# Variants of a nanobody against a PTS EIIA type-4 domain-containing protein

## The starting design

The starting design was a nanobody (VHH) modelled against a largely helical surface of a PTS EIIA type-4 domain-containing protein from Erysipelotrichales. All structures and binding changes described here were computational predictions, not experimental observations.

Target sequence: MKILLLSHGMFARELVNSCMFIVQNAIEIEAICLDEEGIDKFSKKLNSYLNKNKDSSILFFCDLKHGSPYNQLLINLLTNEVKDYRIISGMNLPMLLQAITMREVTKDLNEIAIKVNEAGIEGVCLDEQEE

Starting nanobody: QLQLVESGGGLVQAGGSMRLSCAASGFHIYVPVGWHRQAPGKQRELVAKILFNNGAYDDSVKGRFTISRDNTKNTVYLQMNSLKVEDTAVYYCAARDILAMDGKEYWGQGTQVTVSS

Predicted structure:
């Protein structure tokens, strides 16, 4: 199973960097960032990735559902033959850690995606204040 | 440094159930914990792993085994149901404290599980 992160600006790259700082065997995790080079260059990088990995199971992470990276992913998937994929938006570091941990044990992408989504939600906490 | 202690192994009839425990004083939610097993003459295999409160399972045990954790007791459990003779092995817990960032994986001494027909 492969992991691709997509974002406005460098968020996807820096999230991967933070994950790799923590986890030493985090392989087959990549980021494609929408930056000043624009959507056409982003789309070309994305198509290159999709074509190279069309026979793999892929878990996609997007920063914002319905944002430009997310919308471009959907468009590019229509013209590529990626057979097995799931998409999660609102990505965070707990999601990435959960995905890496689970792919060591199971190849069931649906199960992984469901648990990764749950981990992301549970990883967002408001600390109680002392009163 | 994590010191892992497994317990709960023993002899059980096929179709029976058993719960293994793995305790350590450093089991916080950022410590992934795996249960591995090694049958005689076979390679050690990872059968279940947990991070946060989410477990994942190898196909050979899915639906029969459940991994869980109780952070108030610093313990990870492996509930094994519908046991088969082929589940006979030494079971090891292994953990890596990802917040320690030392790359070290710690292992328990192992506990024998024997499933008789």

Residues were numbered sequentially along each chain, not by an antibody scheme. CDR2 supplied most of the interface: Lys49, Leu51, Phe52, Asn54 and Ala56 lay along the target's Pro94–Val105 stretch and reached its Lys115 and Ala119. In CDR3, Ile98 and Met101 covered the target's hydrophobic Phe21, Ile22 and Leu97. From the framework, Leu46 met target Glu104 and Val105, and Lys62 formed a salt bridge with target Glu111.

## Round 1: Met101Ile

Met101, which rested against target Phe21, was replaced by isoleucine. The edit was predicted to impair binding, and the variant could not be placed reliably on the target. A shorter, branched side chain may have lacked methionine's reach toward the aromatic ring.

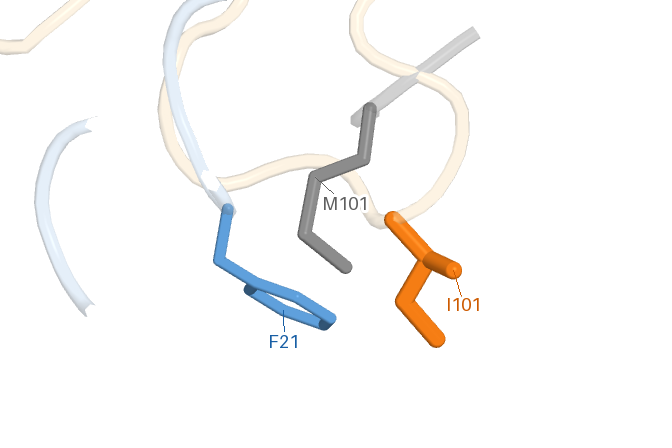
Met101Ile beside target Phe21, with the old side chain in gray, the new one in orange and the target in blue. Only one of the repeated predictions is pictured each time, with dashes for its possible hydrogen bonds; a bond that most other predictions lack is treated as absent in the text.

## Round 2: Phe52Tyr and Gly103Thr

Phe52, in contact with target Pro94, Gln98 and Ala119, became tyrosine, while CDR3's Gly103, which had no stable contact, became threonine. By the model, this variant was less likely to bind than the start. Its placement was uncertain. Burying a hydroxyl or restricting the loop could each have been costly.

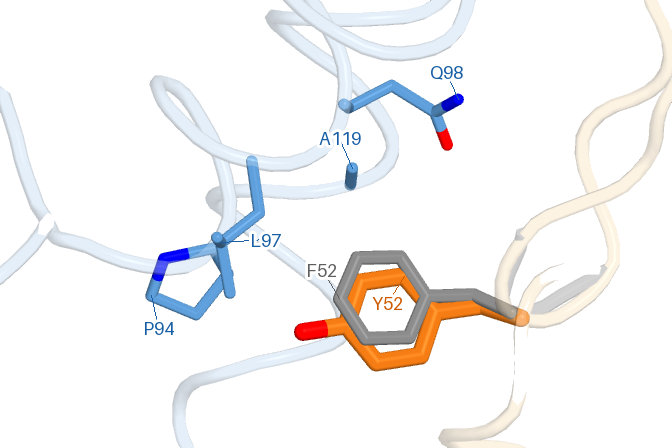
Phe52Tyr, overlaid on the earlier pose, with target Pro94, Leu97, Gln98 and Ala119.

## Round 3: Phe52Pro

Proline replaced the same phenylalanine, removing the aromatic ring between target Pro94 and Ala119. The model predicted impaired binding and gave no dependable complex. Proline would probably fill less of that space, and could also have distorted CDR2.

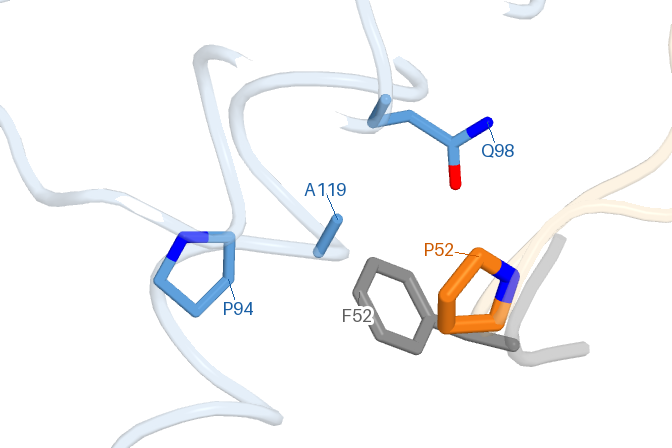
Phe52Pro, overlaid on the earlier pose, with target Pro94, Gln98 and Ala119.

## Round 4: Leu51Arg and Asp102Glu

Leu51, which lay against target Leu97 and Thr101, became arginine, and Asp102, a CDR3 residue without a consistent partner, became glutamate. The pair was predicted to impair binding. No reliable arrangement emerged. Placing a charge on a mostly nonpolar patch was a plausible cause, although neither edit was tested alone.

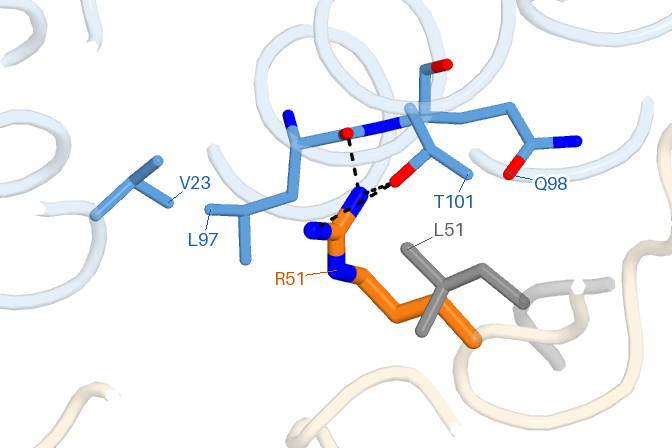
Leu51Arg with target Val23, Leu97, Gln98 and Thr101.

## Round 5: Phe52Ile

Isoleucine took the place of Phe52 beside target Pro94, Gln98 and Ala119. This design was less likely to bind, by the model, and its contacts could not be assigned. Together with the proline result, this suggested that the site needed the size or flat face of a ring as well as hydrophobicity.

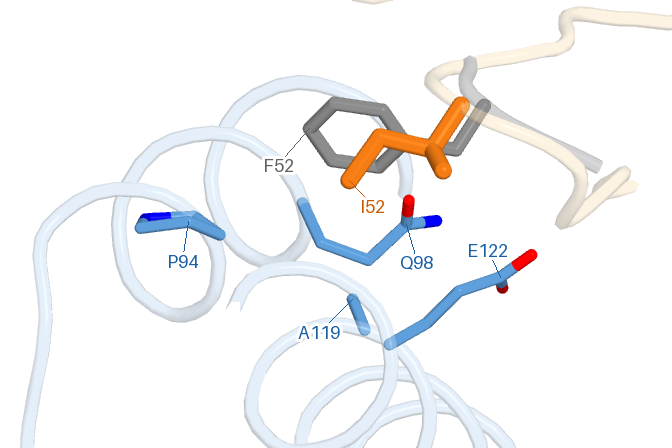
Phe52Ile with target Pro94, Gln98, Ala119 and Glu122.

## Round 6: Pro32His and Met101Lys

Pro32 in CDR1, which grazed target Thr101, became histidine, and Met101, the partner of target Phe21, became lysine. Predicted binding was impaired, with no trustworthy docking position. Lysine offered length but brought a charge to a hydrophobic contact; histidine might equally have crowded the interface.

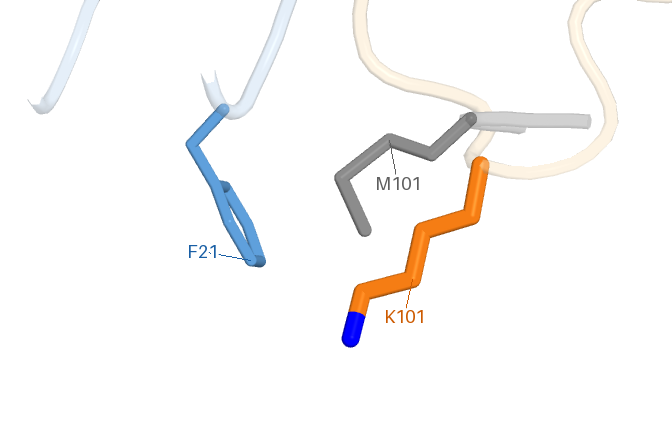
Met101Lys beside target Phe21.

## Round 7: Lys49Trp and Ala56Tyr

Lys49, which touched target Thr101 and Val105 and formed a salt bridge with Glu104, became tryptophan. Ala56, against target Met102, became tyrosine. The model rated the variant less likely to bind and left its orientation unresolved. Tryptophan could not keep the salt bridge, and either aromatic group may have been too bulky.

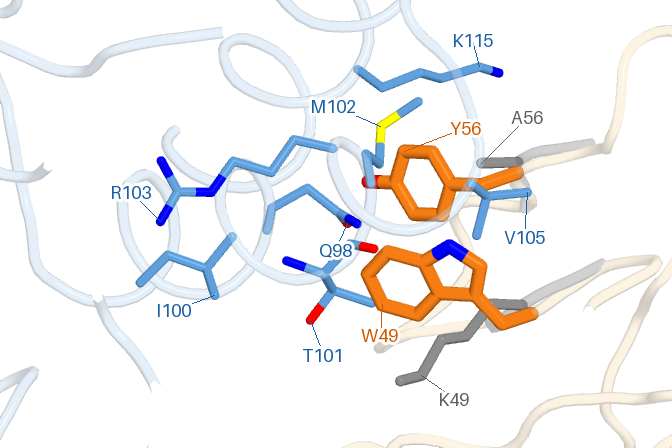
Lys49Trp and Ala56Tyr, overlaid on the earlier pose, with target residues including Thr101, Met102 and Val105.

## Round 8: Asn54Tyr

Asn54, which hydrogen-bonded to target Gln98 and also met Lys115, was changed to tyrosine. This was predicted to impair binding, so the start remained the running best. The complex was too uncertain to interpret, but a large ring may have fitted poorly between these polar side chains.

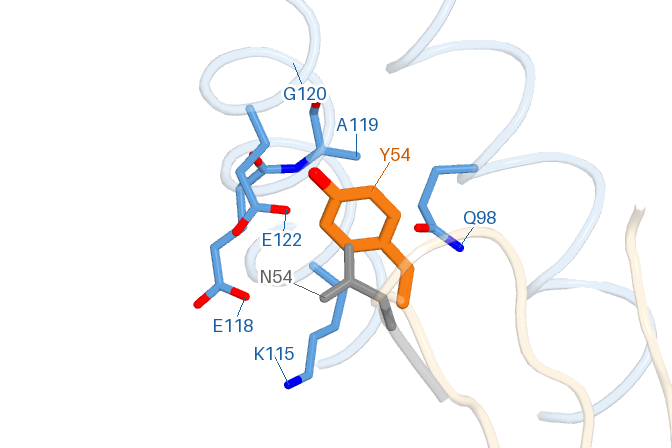
Asn54Tyr, overlaid on the earlier pose, with target residues including Gln98, Lys115 and Glu118.

## Round 9: Ile98Leu

Ile98, in contact with target Ile22 and Leu97, was exchanged for its isomer leucine. The edit was predicted to improve binding greatly, and the variant became the running best. Leu98 retained only the Leu97 contact, and binder Lys49 lost its contact with target Val105. These losses did not explain the gain; moving the side-chain branch away from the backbone may have eased the fit of CDR3.

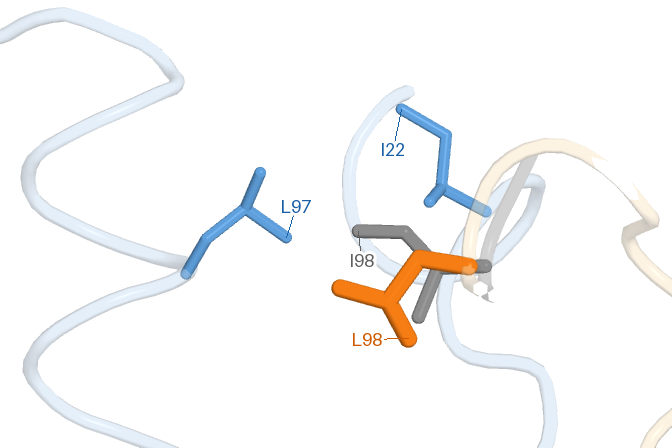
Ile98Leu with target Ile22 and Leu97.

## Round 10: Tyr30Asp

In the Leu98 design, aspartate replaced CDR1's Tyr30, which lightly brushed target Leu97. By the model, the result was far less likely to bind. It had no well-defined position on the target. A carboxylate probably suited the leucine surface poorly, and the ring may also have supported the loop.

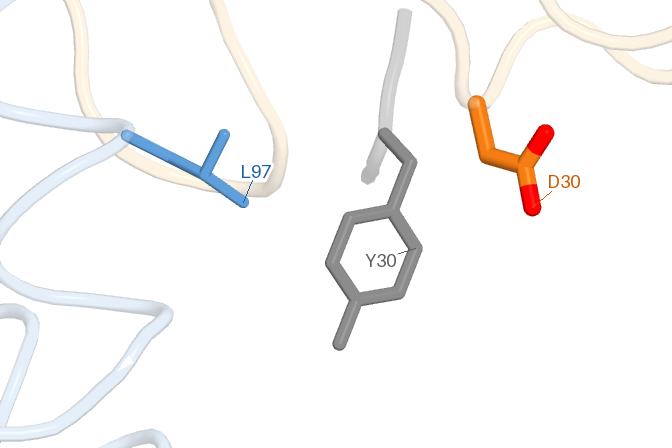
Tyr30Asp beside target Leu97.

## Round 11: Asn54Gly and Arg96Lys

Glycine replaced Asn54, removing the side chain that hydrogen-bonded to target Gln98. Arg96 in CDR3, marginally in contact with target Val23 and Asn25, became lysine. Together they were predicted to improve binding, and both were carried forward.

Gly54 only skimmed target Gln98 and Lys115, and Lys96 had no lasting contact, but the backbone of binder Leu51 gained a hydrogen bond to Gln98. Glycine may have let CDR2 settle where tyrosine would have crowded it, although the credit could not be assigned to either edit.

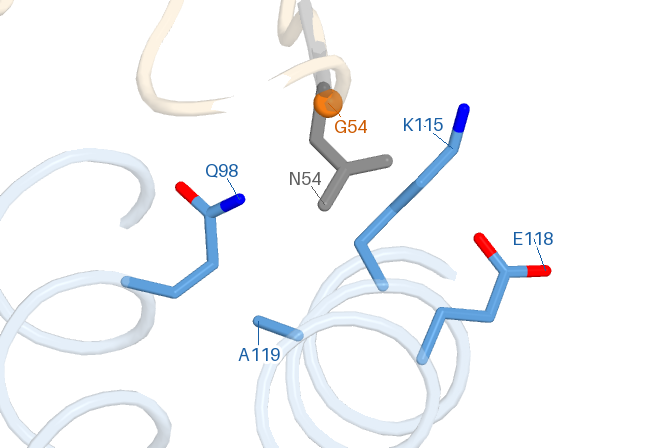
Asn54Gly with target Gln98, Lys115, Glu118 and Ala119.

## Round 12: Asp58Ser and Asp102Leu

Asp58 in CDR2 became serine and Asp102 became leucine; in the running best they made glancing contact with target Val105 and Gln24, respectively. The combination was predicted to impair binding severely.

Ser58 stayed near Val105, while Leu102 found no regular partner. Binder Met101 lost its contacts with target Phe21 and Ile22 and its backbone hydrogen bond to Gln24. Leu102 may have displaced its neighbour, though a cost from Ser58 could not be excluded.

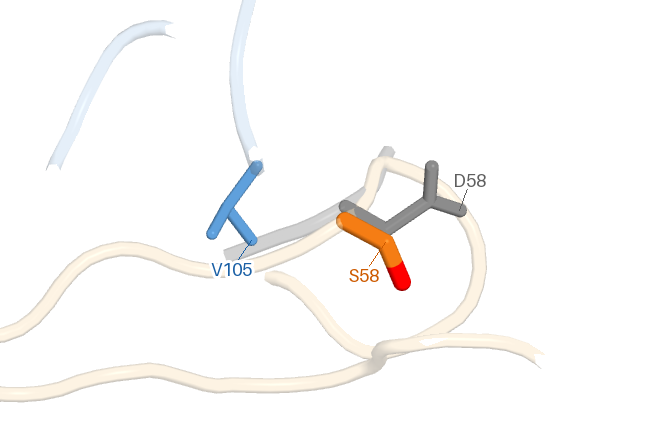
Asp58Ser beside target Val105.

## Round 13: Ala100Ser and Met101Arg

Ala100, a CDR3 residue with no stable target contact, became serine. Met101, which covered target Phe21 and Ile22 and bonded through its backbone to Gln24, became arginine. The model judged this variant less likely to bind. Ser100 remained unengaged, and Arg101 kept only the Phe21 contact. The charged group may have suited this patch poorly, but the two effects were not separated here.

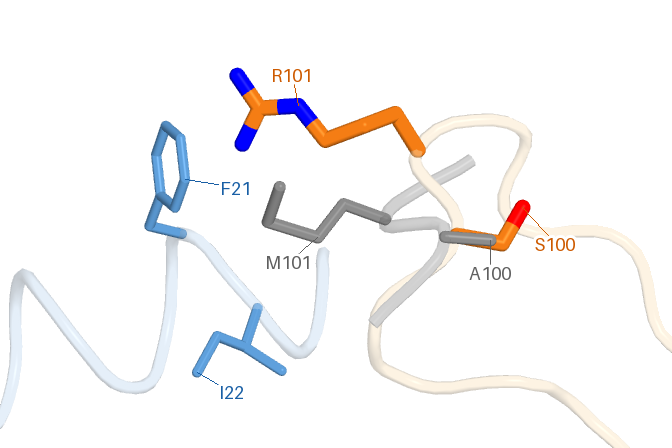
Ala100Ser and Met101Arg with target Phe21 and Ile22.

## Round 14: Ala100Ser

The noncontacting Ala100 was changed to serine with Met101 left in place. This single edit was predicted to impair binding. Ser100 did not engage the target, yet binder Met101 lost contact with target Ile22, suggesting a shift in the loop. Arginine therefore need not have caused the preceding result.

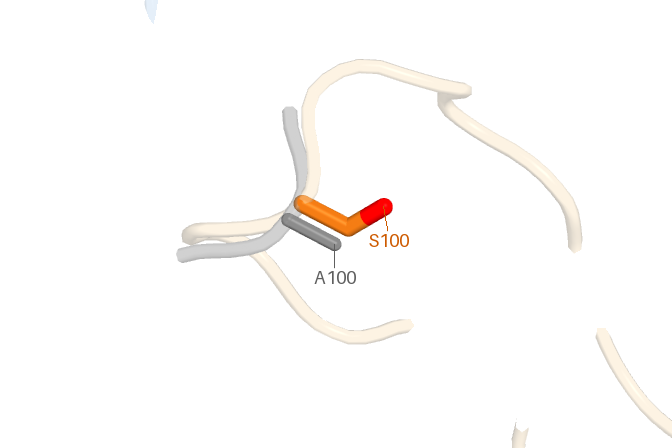
Ala100Ser, with no target residue near enough to be drawn.

## Round 15: Asp58Thr

Threonine replaced Asp58 at the fringe of target Val105. Binding became less likely, by the model. Thr58 remained peripheral, while binder Lys49 and Ala56 gained contacts with Val105, which did not account for the decline. Both variants lacking Asp58 fared worse, so its charge may have mattered.

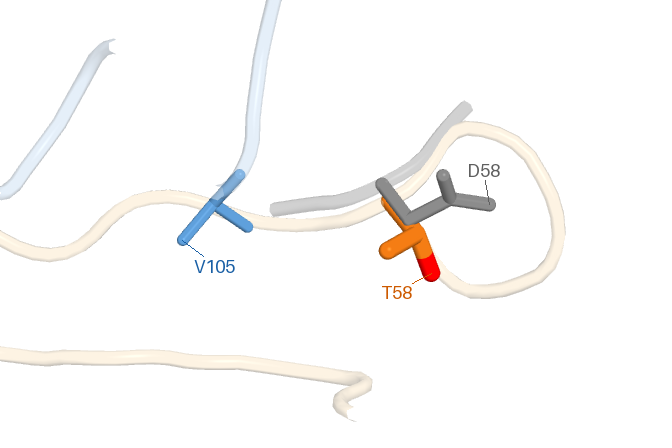
Asp58Thr beside target Val105.

## Round 16: Ile29Ser

Ile29 in CDR1, which had no persistent target contact, became serine. The edit was predicted to improve binding and was kept. Ser29 also stayed off the target, but neighbouring Tyr30 now rested against target Leu97, while binder Phe52 lost contact with target Gln98. The smaller residue may have allowed CDR1 to present its tyrosine better.

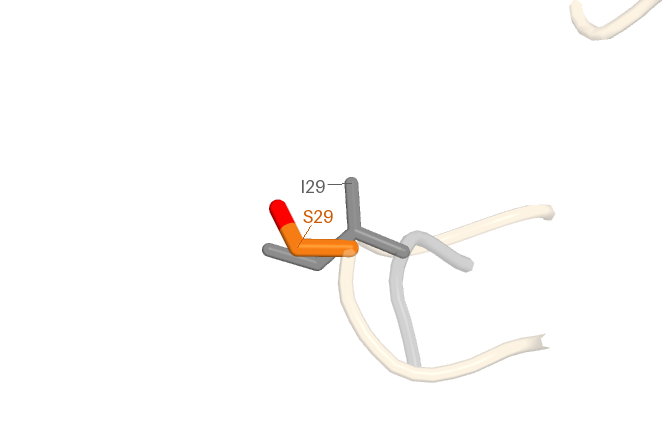
Ile29Ser, with no target residue within drawing range.

## The best design

The best design overall carried Ile29Ser, Asn54Gly, Arg96Lys and Ile98Leu. By the model, it was far more likely to bind than the start, and its interface was predicted with moderate confidence.

Final nanobody: QLQLVESGGGLVQAGGSMRLSCAASGFHSYVPVGWHRQAPGKQRELVAKILFNGGAYDDSVKGRFTISRDNTKNTVYLQMNSLKVEDTAVYYCAAKDLLAMDGKEYWGQGTQVTVSS

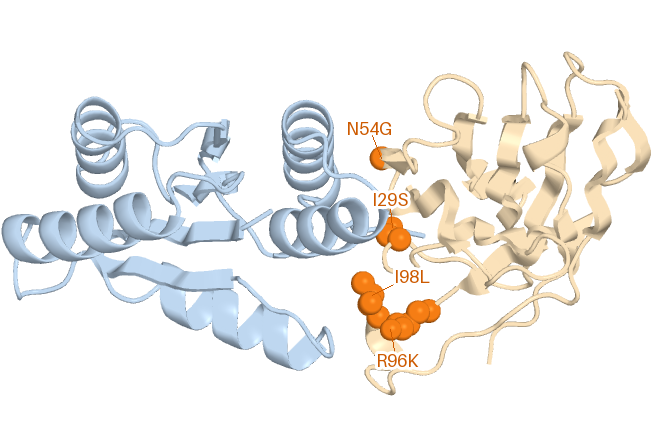
The final complex, with the target in pale blue, the nanobody in pale orange and side chains differing from the start as orange spheres.

## What the target wanted from a binder

The predictions favored hydrophobic binder residues on the target's helices: Tyr30 and Leu51 on Leu97, Phe52 against Pro94 and Ala119, and a long, uncharged Met101 over Phe21 and Ile22. Binder Leu46 and Ala56 extended this surface. Polar contacts ran from the Leu51 backbone to target Gln98, from Lys49 to target Glu104, and from Lys62 to target Asp108 and Glu111, although the framework positions were never varied.

The model also preferred leucine at binder position 98, serine at 29, and Gly54 together with Lys96. None was a main contact in the final complex, so they probably acted through loop shape. It disfavored proline or isoleucine at 52, isoleucine at 101, aspartate at 30, tyrosine at 54, serine at 100 and threonine at 58. Positive charges at 51 or 101 and large rings at 49 and 56 also appeared unfavorable, but were tested only in paired edits.